Redesigning a two-helix minibinder against the chemotaxis protein CheW

Target: chemotaxis protein CheW, from Bacteria. Sequence: MASGSTVATKGAAIGVSPLAVDLQDKARESASSLLQLVSFSLDEEVFGIEILHVQEIIRMVGVTYVPNAPPFVKGVINLRGRIIPVIALRERLGFPPTEPTKHTRILVVELSSRVIGFVVDAVSEVLRVPTETIEDAPTMASTVDAAYIVGVVKLPDKLMILLDLERLVAHE
Binder, a minibinder, as it stood at the start: NIDEEFDRLRDLLLRLKASYARFEQRYKAAVGAGDEEDAEFFSRRMDRLINRMLNTLNDMIKLLKQ

The predicted pose of the binder on its target:
């Protein structure tokens, strides 16, 4: 048995017999087959975005209104000298507006070299999901337009909707 | 204090993301050149950076909950 790999510390070689596995290829394939997400909520619905987009997560702060902005643009914030637009994600996705709570967060995200804040009801956790568990968006997603959905992931007792943030901020 | 710890976590996250982007560029170049040894090296570095980013974000989320 070819078992000289540092990866096989407990013989928990997941999913494939040791005889068929090049450990270098398996490690690379395993890394490329996992998606790392931060999850957050709007009402009772759970959403996710890739952690690579996230610059920081902050508590709700005062937002400076910008005249003539699209309705879903809440305004701007000054983040350490940088003016960042803030999007009310609830309104962008068709949820009723609501008042901020102590759980309200701004997800500060980098998209195509822009930095944008998204207001969410709460941030829950960071998790890894296998890419093969991501399913196509349901055709009957009534609240969120399928054009903004990358896919869905079944979690214990809930469904997480993966959002395409680039499409959410595109003006077309 | 909490504000200082949050600032350190944010700064760390940004540095990790910058390092990840640099290794990702090198990984893509190694794959395009057929350099399997370099591609593996950069891939392992990217994996370690991802794990650190996950831990850093989790710590930020916990800190914000107080």
């Amino acid at each position: 048995m070819a078992s000289g790999s540092t990866v096989a510390t407990k013989g928990a070689a997941i999913g494939v017999s040791p005889l068929a596995v090049d450990l270098q290829d398996k490690a690379r394939e395993s890394a490329s087959s996992l998606l790392q997400l931060v999850s957050f909520s709007l009402d009772e619905e759970v959403f996710g975005i890739e952690i690579l987009h996230v610059q920081e997560i902050i508590r709700m702060v005062g937002v400076t209104y910008v005249p003539n902005a699209p309705p879903f643009v809440k305004g701007v914030i000054n983040l350490r000298g940088r003016i960042i637009p803030v999007i009310a994600l609830r309104e962008r996705l068709g949820f009723p507006p609501t008042e901020p709570t102590k759980h309200t967060r701004i997800l500060v995200v980098e998209l195509s070299s822009r930095v944008i804040g998204f207001v969410v009801d709460a941030v829950s956790e960071v998790l890894r999901v296998p890419t093969e568990t991501i399913e196509d968006a349901p055709t009957m997603a009534s609240t969120v337009d399928a054009a903004y959905i990358v896919g869905v992931v079944k979690l214990p007792d809930k469904l997480m909707i993966l959002l395409d943030l680039e499409r959410l901020v595109a003006h077309e | 204090n909490i504000d200082e710890e949050f600032d350190r976590l944010r700064d760390l996250l940004l540095r990790l993301k910058a390092s990840y982007a640099r290794f990702e560029q090198r990984y893509k170049a190694a794959v395009g050149a057929g350099d399997e040894e370099d591609a593996e090296f950069f891939s392992r570095r990217m994996d370690r950076l991802i794990n650190r980013m996950l831990n850093t974000l989790n710590d930020m989320i916990k800190l914000l909950k107080q």

All structures here are computed models, and whether a change strengthened, weakened or preserved binding was likewise judged by computation, not measured.

1. The reference was the starting design. Two substitutions were made together, Lys17Ile in helix 1 and Gln66Tyr at the C-terminal end. Lys17 had hydrogen bonded through its side chain to the backbone of target Leu52 and packed against target Val54 and Gln55; Gln66 had only grazed target Arg59. Toward the target, this mutant was predicted to be much the weaker binder, and the reference was kept. No reliable model of its complex was obtained, so its new contacts are unknown. Isoleucine cannot replace the lysine's side-chain hydrogen bond, which may have contributed, but the two substitutions were not separated.

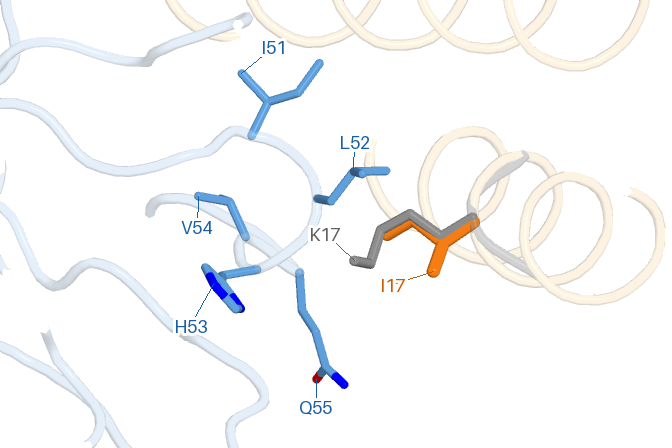
Close-up of Lys17Ile, with the mutant laid onto the earlier design's pose: old side chain gray, new one orange, and target residues Ile51, Leu52, His53, Val54 and Gln55 blue. The close-ups each come from a single predicted structure, whose polar contacts are dashed; the discussion ignores those that don't recur across predictions.

2. Arg10Thr in helix 1 was combined with Glu40Asp in helix 2, again on the starting design. Arg10 had packed against target Glu56 and Arg80, with its positive charge close to the like charge of Arg80. Glu40 had no steady contact with the target. The mutant behaved, in prediction, as a severely compromised binder, and the reference stayed as it was. Its binding pose could not be modelled with confidence. Threonine is shorter than arginine and uncharged, so the contact with target Glu56 was probably lost, though the share of each substitution is unknown.

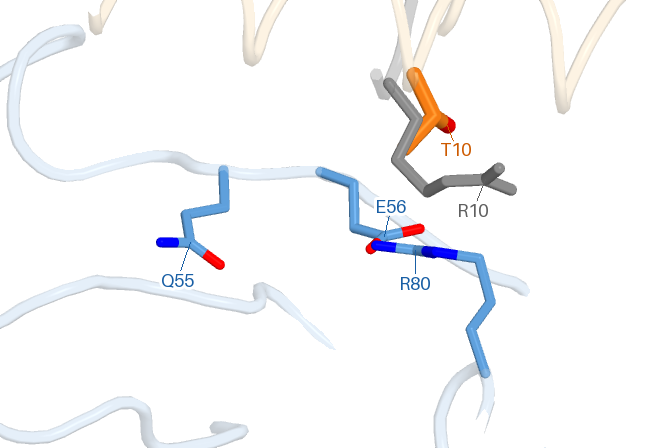
Close-up of Arg10Thr, with target residues Gln55, Glu56 and Arg80 drawn.

3. Lys65Gln was made alone, near the end of helix 2. In the reference, still the starting design, Lys65 had lightly touched target Arg105, Val123 and Ser124. Lys65Gln: no real change in predicted binding. The reference was retained. Gln65 still brushed target Arg105 and Val123 but not Ser124, and in a slightly shifted pose the neighboring binder residue Leu64 no longer packed against target Arg59. The lysine's contacts were slight to begin with, so removing its charge probably put little at stake.

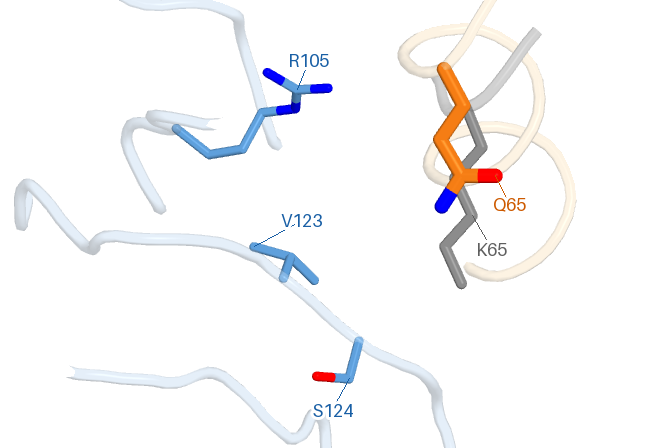
Close-up of Lys65Gln, with target residues Arg105, Val123 and Ser124 drawn.

4. Arg10Glu put the opposite charge at a helix 1 position where the reference arginine packed against target Glu56 and Arg80. Mutation: Arg10Glu; predicted binding: weakened relative to the reference, which was therefore kept. The binder settled into a different modelled pose, in which Glu10 had no steady contact with the target. A negative charge may have been unwelcome beside target Glu56, even though target Arg80 could in principle have attracted it.

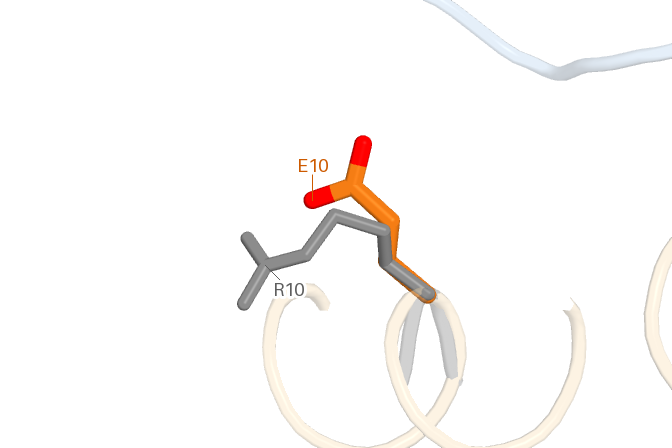
Close-up of Arg10Glu, with the old binder laid onto the new pose and no target residue near enough to be drawn.

5. Lys17Arg in helix 1 and Lys65Phe in helix 2 were tested together on the unchanged starting design. Lys17 supplied the side-chain hydrogen bond to the backbone of target Leu52 and packed against target Val54 and Gln55; Lys65 only skimmed target Arg105, Val123 and Ser124. Judged against the reference, the mutant's predicted hold on the target was far looser, and it was set aside. The model gave no dependable view of the new contacts. Arginine keeps the positive charge, so loss of charge at position 17 cannot be the explanation. The larger arginine, the aromatic ring at position 65, or both may have been at fault.

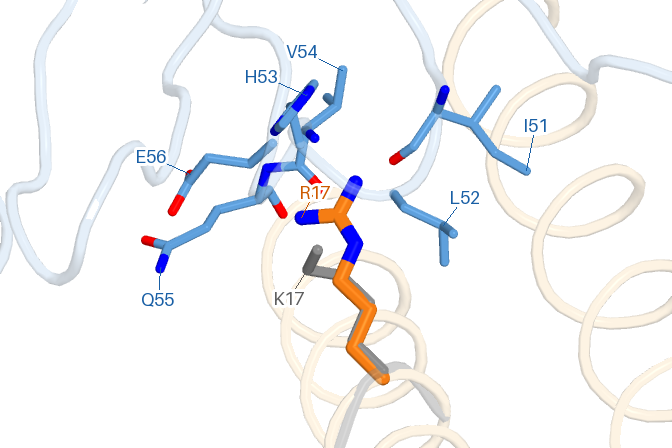
Close-up of Lys17Arg, with the mutant laid onto the earlier design's pose and target residues Ile51, Leu52, His53, Val54, Gln55 and Glu56 drawn.

6. Asn58Val replaced a polar side chain in helix 2 with a nonpolar one. In the reference, Asn58 had made just a light contact with target Val126. The Asn58Val mutant was a drop: it was predicted to bind the target far worse, and the starting design remained the reference. Its placement on the target was too uncertain to read contacts from. So slight a contact in the reference does not account for so large a predicted loss, and the cause stayed open.

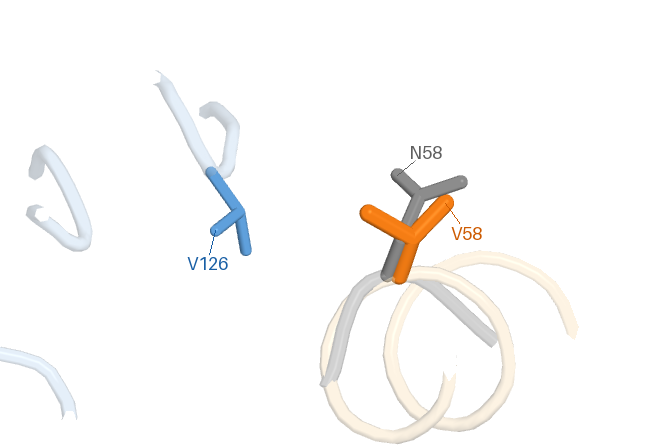
Close-up of Asn58Val, with the mutant laid onto the earlier design's pose and target residue Val126 drawn.

7. Leu13Tyr in helix 1 and Leu64Trp in helix 2 were introduced together. Leu13 had lightly touched target Val54 and Gln55. Leu64 had packed against target Ile57, Arg59 and Arg105, while its backbone hydrogen bonded to the two arginines. Toward the target, the mutant was predicted to be by far the weaker binder, and the reference did not change. No credible complex was modelled. Both new side chains are considerably bulkier than leucine, and tryptophan may have been too large for the space Leu64 filled, but the pair cannot be untangled.

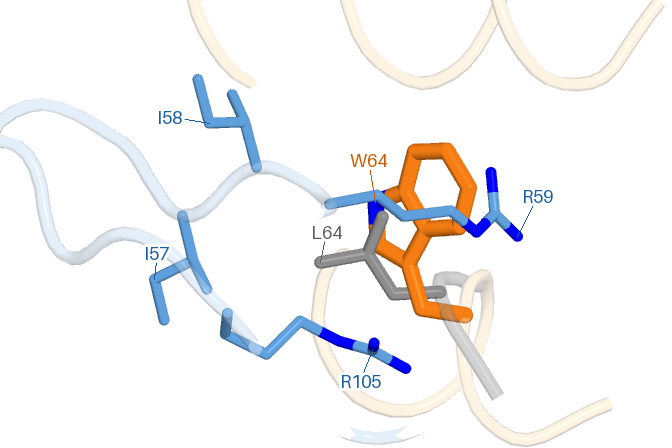
Close-up of Leu64Trp, with the mutant laid onto the earlier design's pose and target residues Ile57, Ile58, Arg59 and Arg105 drawn.

8. Met60Leu exchanged one hydrophobic side chain for another in helix 2. Met60 had packed against target Glu56 in the starting design, still the reference. In prediction, the mutant behaved as a badly compromised binder and was not carried forward. Again the modelled pose was not trustworthy enough to show what Leu60 touched. The two side chains are similar in size and polarity, and the known contact does not explain the size of the effect.

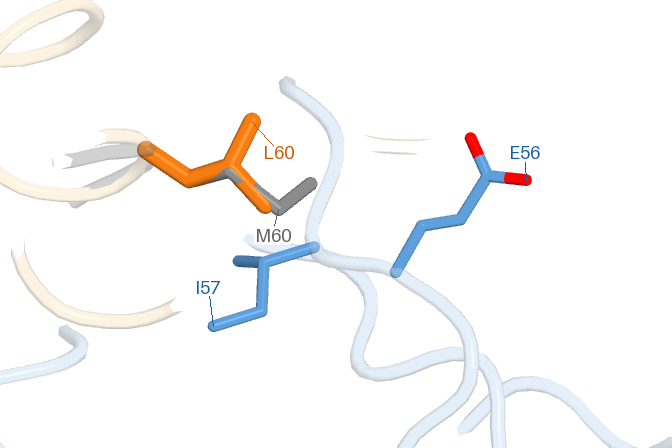
Close-up of Met60Leu, with the mutant laid onto the earlier design's pose and target residues Glu56 and Ile57 drawn.

9. Ile50Leu, also in helix 2, changed the shape of a hydrophobic side chain but not its size. Ile50 had packed against target Gln36 and Leu52. Ile50Leu: a better binder by prediction. The mutant became the new reference. Leu50 packed against the same two target residues, while the pose shifted slightly. Elsewhere, the side chain of Asn58 gained a hydrogen bond to the backbone of target Val126 and Ile61 gained packing on target Ser124, whereas Met60 lost its packing on target Glu56. Since Leu50 itself gained no new partner, the benefit may have come from this small resettling.

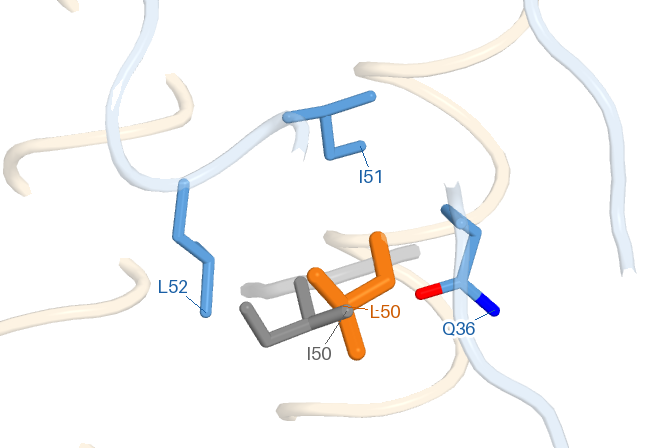
Close-up of Ile50Leu, with target residues Gln36, Ile51 and Leu52 drawn.

10. Phe6Trp and Lys17Asn, both in helix 1, were added to the reference carrying Leu50. There Phe6 packed against target Ile58, and the side chain of Lys17 hydrogen bonded to the backbone of target Leu52 and Val54. Mutation: Phe6Trp with Lys17Asn; predicted binding: greatly weakened relative to the reference, which was kept. The modelled pose was a different one. Trp6 hydrogen bonded to target Gln24 and packed against target Gln24, Val126 and Arg128, while Asn17 packed against target Ile14 and Gly15. Asparagine is shorter than lysine and tryptophan larger than phenylalanine; either difference could have dislodged the original arrangement.

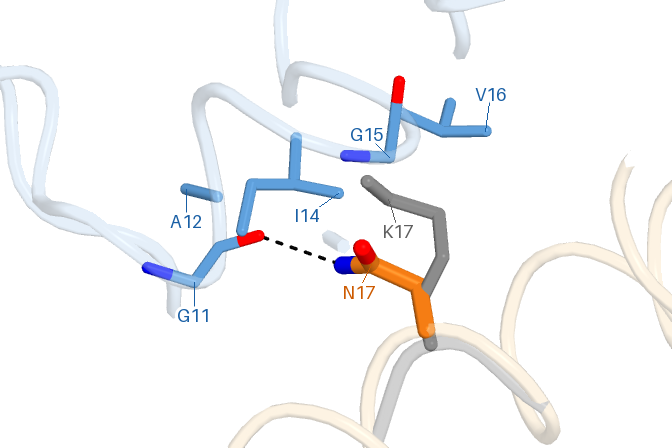
Close-up of Lys17Asn, with the old binder laid onto the new pose and target residues Gly11, Ala12, Ile14, Gly15 and Val16 drawn.

11. Leu13Phe in helix 1 and Leu54Met in helix 2 were combined on the Leu50 reference. Leu13 had barely met target Val54 and Gln55, whereas Leu54 had packed against target Gln36, Val126 and Arg128. Judged against the reference, the mutant's predicted hold on the target was firmer, and it became the new reference. Phe13 now packed properly against target Val54 and Gln55, and Met54 kept its partners and added target Leu127. Nearby, Leu14 gained packing on target Gln55 and Leu57 on target Val54, while Phe6 lost target Ile58 and Ile61 lost target Ser124. The larger aromatic side chain at position 13 probably filled space leucine had left, but neither substitution can be credited alone.

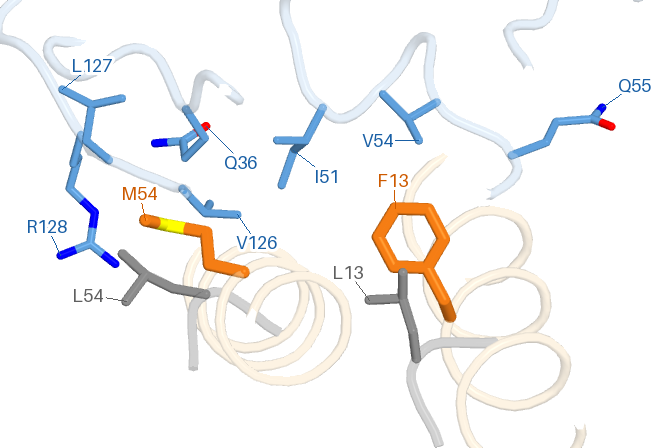
Close-up of Leu13Phe and Leu54Met, with target residues Gln36, Ile51, Val54, Gln55, Val126, Leu127 and Arg128 drawn.

12. Glu36Ser shortened a charged side chain near the start of helix 2. In the reference, now carrying Phe13, Leu50 and Met54, Glu36 packed against target Leu23. The Glu36Ser mutant was no gain and no loss in predicted binding, and the reference stood. Ser36 had no steady contact with the target. A charged residue against a lone leucine was probably contributing little.

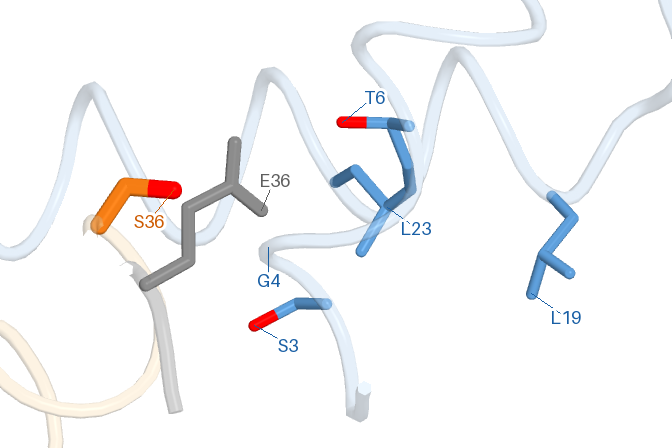
Close-up of Glu36Ser, with target residues Ser3, Gly4, Thr6, Leu19 and Leu23 drawn.

13. Phe6His replaced an aromatic hydrocarbon side chain in helix 1 with a polar aromatic one. After the earlier shift in pose, Phe6 only lightly touched target Glu56 and Ile57. Toward the target, the mutant was predicted to be the stronger binder, and it became the new reference. The side chain of His6 hydrogen bonded to the backbone of target Ile57, and Met60 gained packing on the same residue. Phenylalanine's side chain cannot form such a hydrogen bond, which probably accounts for at least part of the gain.

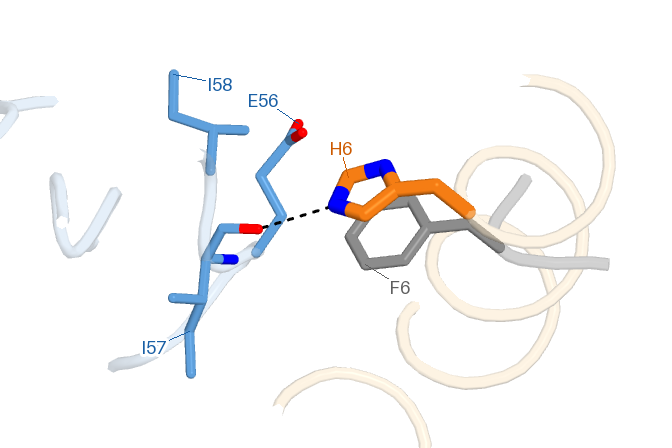
Close-up of Phe6His, with target residues Glu56, Ile57 and Ile58 drawn.

14. Asn51Asp and Leu57Tyr, both in helix 2, were made on the reference that now included His6. Asn51 had hydrogen bonded to target Arg128, and Leu57 had packed against target Ile51, Val54, Ile57 and Val126. The mutant behaved as a compromised binder in prediction, so the reference was kept. Asp51 formed a salt bridge with target Arg128. Tyr57 touched target Val38 but no longer Ile51. Phe13 gained target Ile51, Lys17 a salt bridge with target Glu110, and Ile61 target Ser124; Met54 lost target Leu127, Asn58 lost Val126 and Met60 lost Glu56. The larger, more polar tyrosine may have suited this hydrophobic patch poorly, but the substitutions were not tested apart.

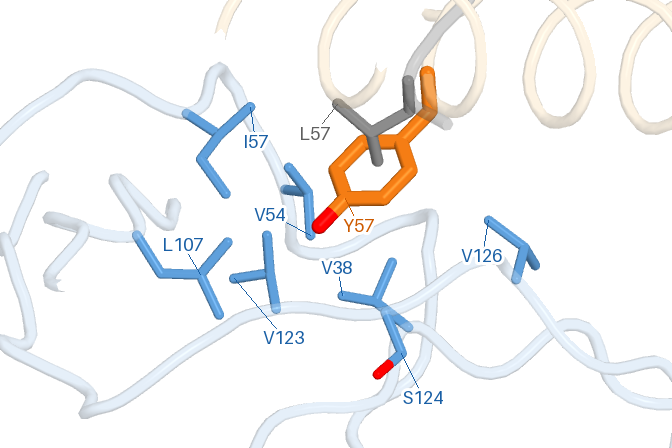
Close-up of Leu57Tyr, with target residues Val38, Val54, Ile57, Leu107, Val123, Ser124 and Val126 drawn.

15. Tyr20Glu put a negative charge in helix 1 where the reference tyrosine had packed against target Leu52. Tyr20Glu: no meaningful change in predicted binding. The reference was retained. Glu20 only skimmed target Leu52, but Lys17 gained a salt bridge with target Glu110. That new charge pairing may have offset the weaker hydrophobic contact.

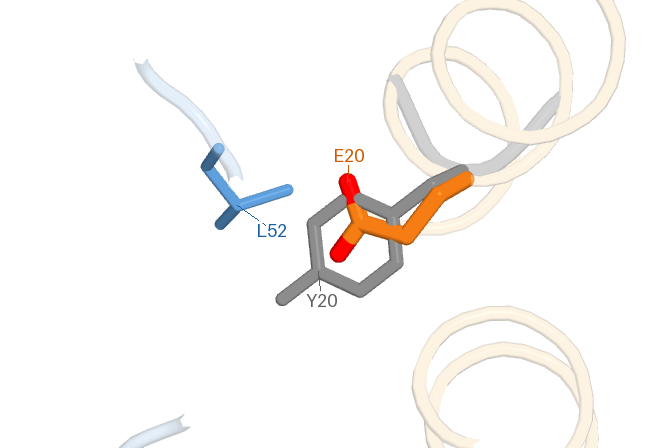
Close-up of Tyr20Glu, with the old binder laid onto the new pose and target residue Leu52 drawn.

16. Asn51Met and Asn58Glu were made together in helix 2 of the same reference. Asn51 had hydrogen bonded to target Arg128; Asn58 had packed against target Val126 and hydrogen bonded through its side chain to that residue's backbone. Mutation: Asn51Met with Asn58Glu; predicted binding: essentially unchanged relative to the reference, which was not replaced. Met51 packed against target Arg128, and Glu58 kept its packing on target Val126 without the hydrogen bond. Leu57 gained target Val38, and Ile61 lost target Glu125. Retained packing at both positions may have compensated for the lost hydrogen bonds.

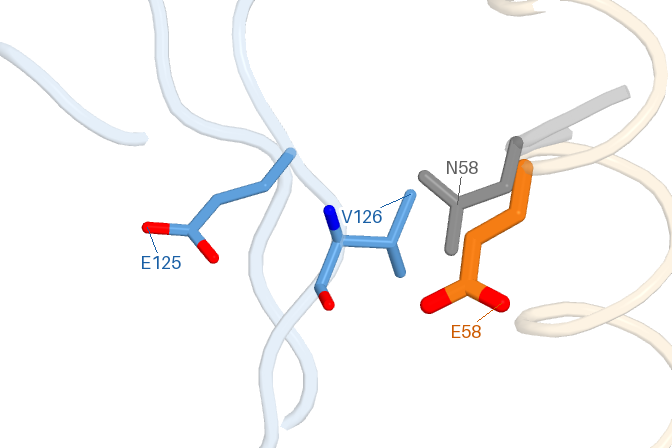
Close-up of Asn58Glu, with target residues Glu125 and Val126 drawn.

The best design overall was thus the reference reached with Phe6His. It carried Phe6His, Leu13Phe, Ile50Leu and Leu54Met, and was predicted to bind far better than the starting design.

Final binder sequence: NIDEEHDRLRDLFLRLKASYARFEQRYKAAVGAGDEEDAEFFSRRMDRLLNRMMNTLNDMIKLLKQ

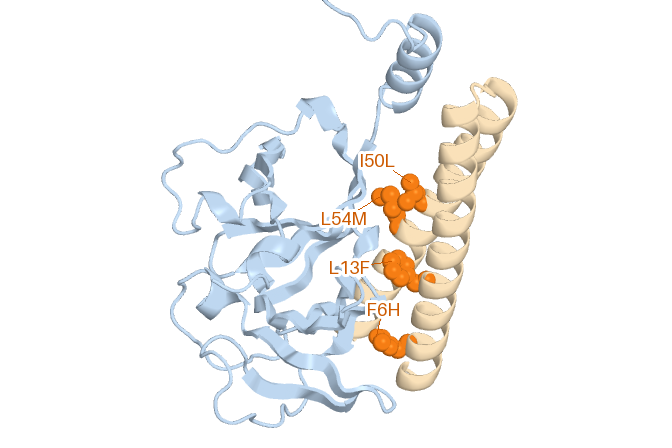
The whole final complex, with the target pale blue, the binder pale orange, and the side chains that differ from the start shown as orange spheres.

What this target wants, according to the predictions, is a hydrophobic face on helix 2 with selected polar contacts around it. Leu50, Met54, Leu57, Ile61 and Leu64 cover target residues including Gln36, Ile51, Leu52, Ile57, Val123 and Val126. Leucine was favored over isoleucine at position 50. Methionine at 54 belonged to a favorable pair, so its own value is unproven. Leucine looks the safer choice at 57 and 64, although the bulkier aromatics there were tried only alongside other substitutions. Methionine should stay at 60, where even leucine was predicted to be costly for reasons the contacts do not reveal.

On helix 1, the predictions favor a side chain at position 6 that can hydrogen bond to the backbone of target Ile57, as histidine does. Phenylalanine at 13 is promising against target Val54 and Gln55, with the caution that it arrived together with Met54. Arginine is preferred at 10, near target Glu56; the reversed charge was predicted to be harmful on its own. Lysine is the prudent choice at 17, where its side chain reaches the backbone of target Leu52 and Val54. Isoleucine, arginine and asparagine all appeared there in much weaker mutants, though never alone.

Other positions seem more tolerant. Glutamine at 65, serine at 36 and glutamate at 20 each left predicted binding about the same. Position 51 can meet target Arg128 through a polar or a hydrophobic side chain. Position 58 accepted glutamate in a paired mutant, but valine there is best avoided. Above all, the predictions advise against judging a substitution by its similarity to the old residue or by one contact alone: small changes could move the whole binder, and some large predicted losses remained unexplained.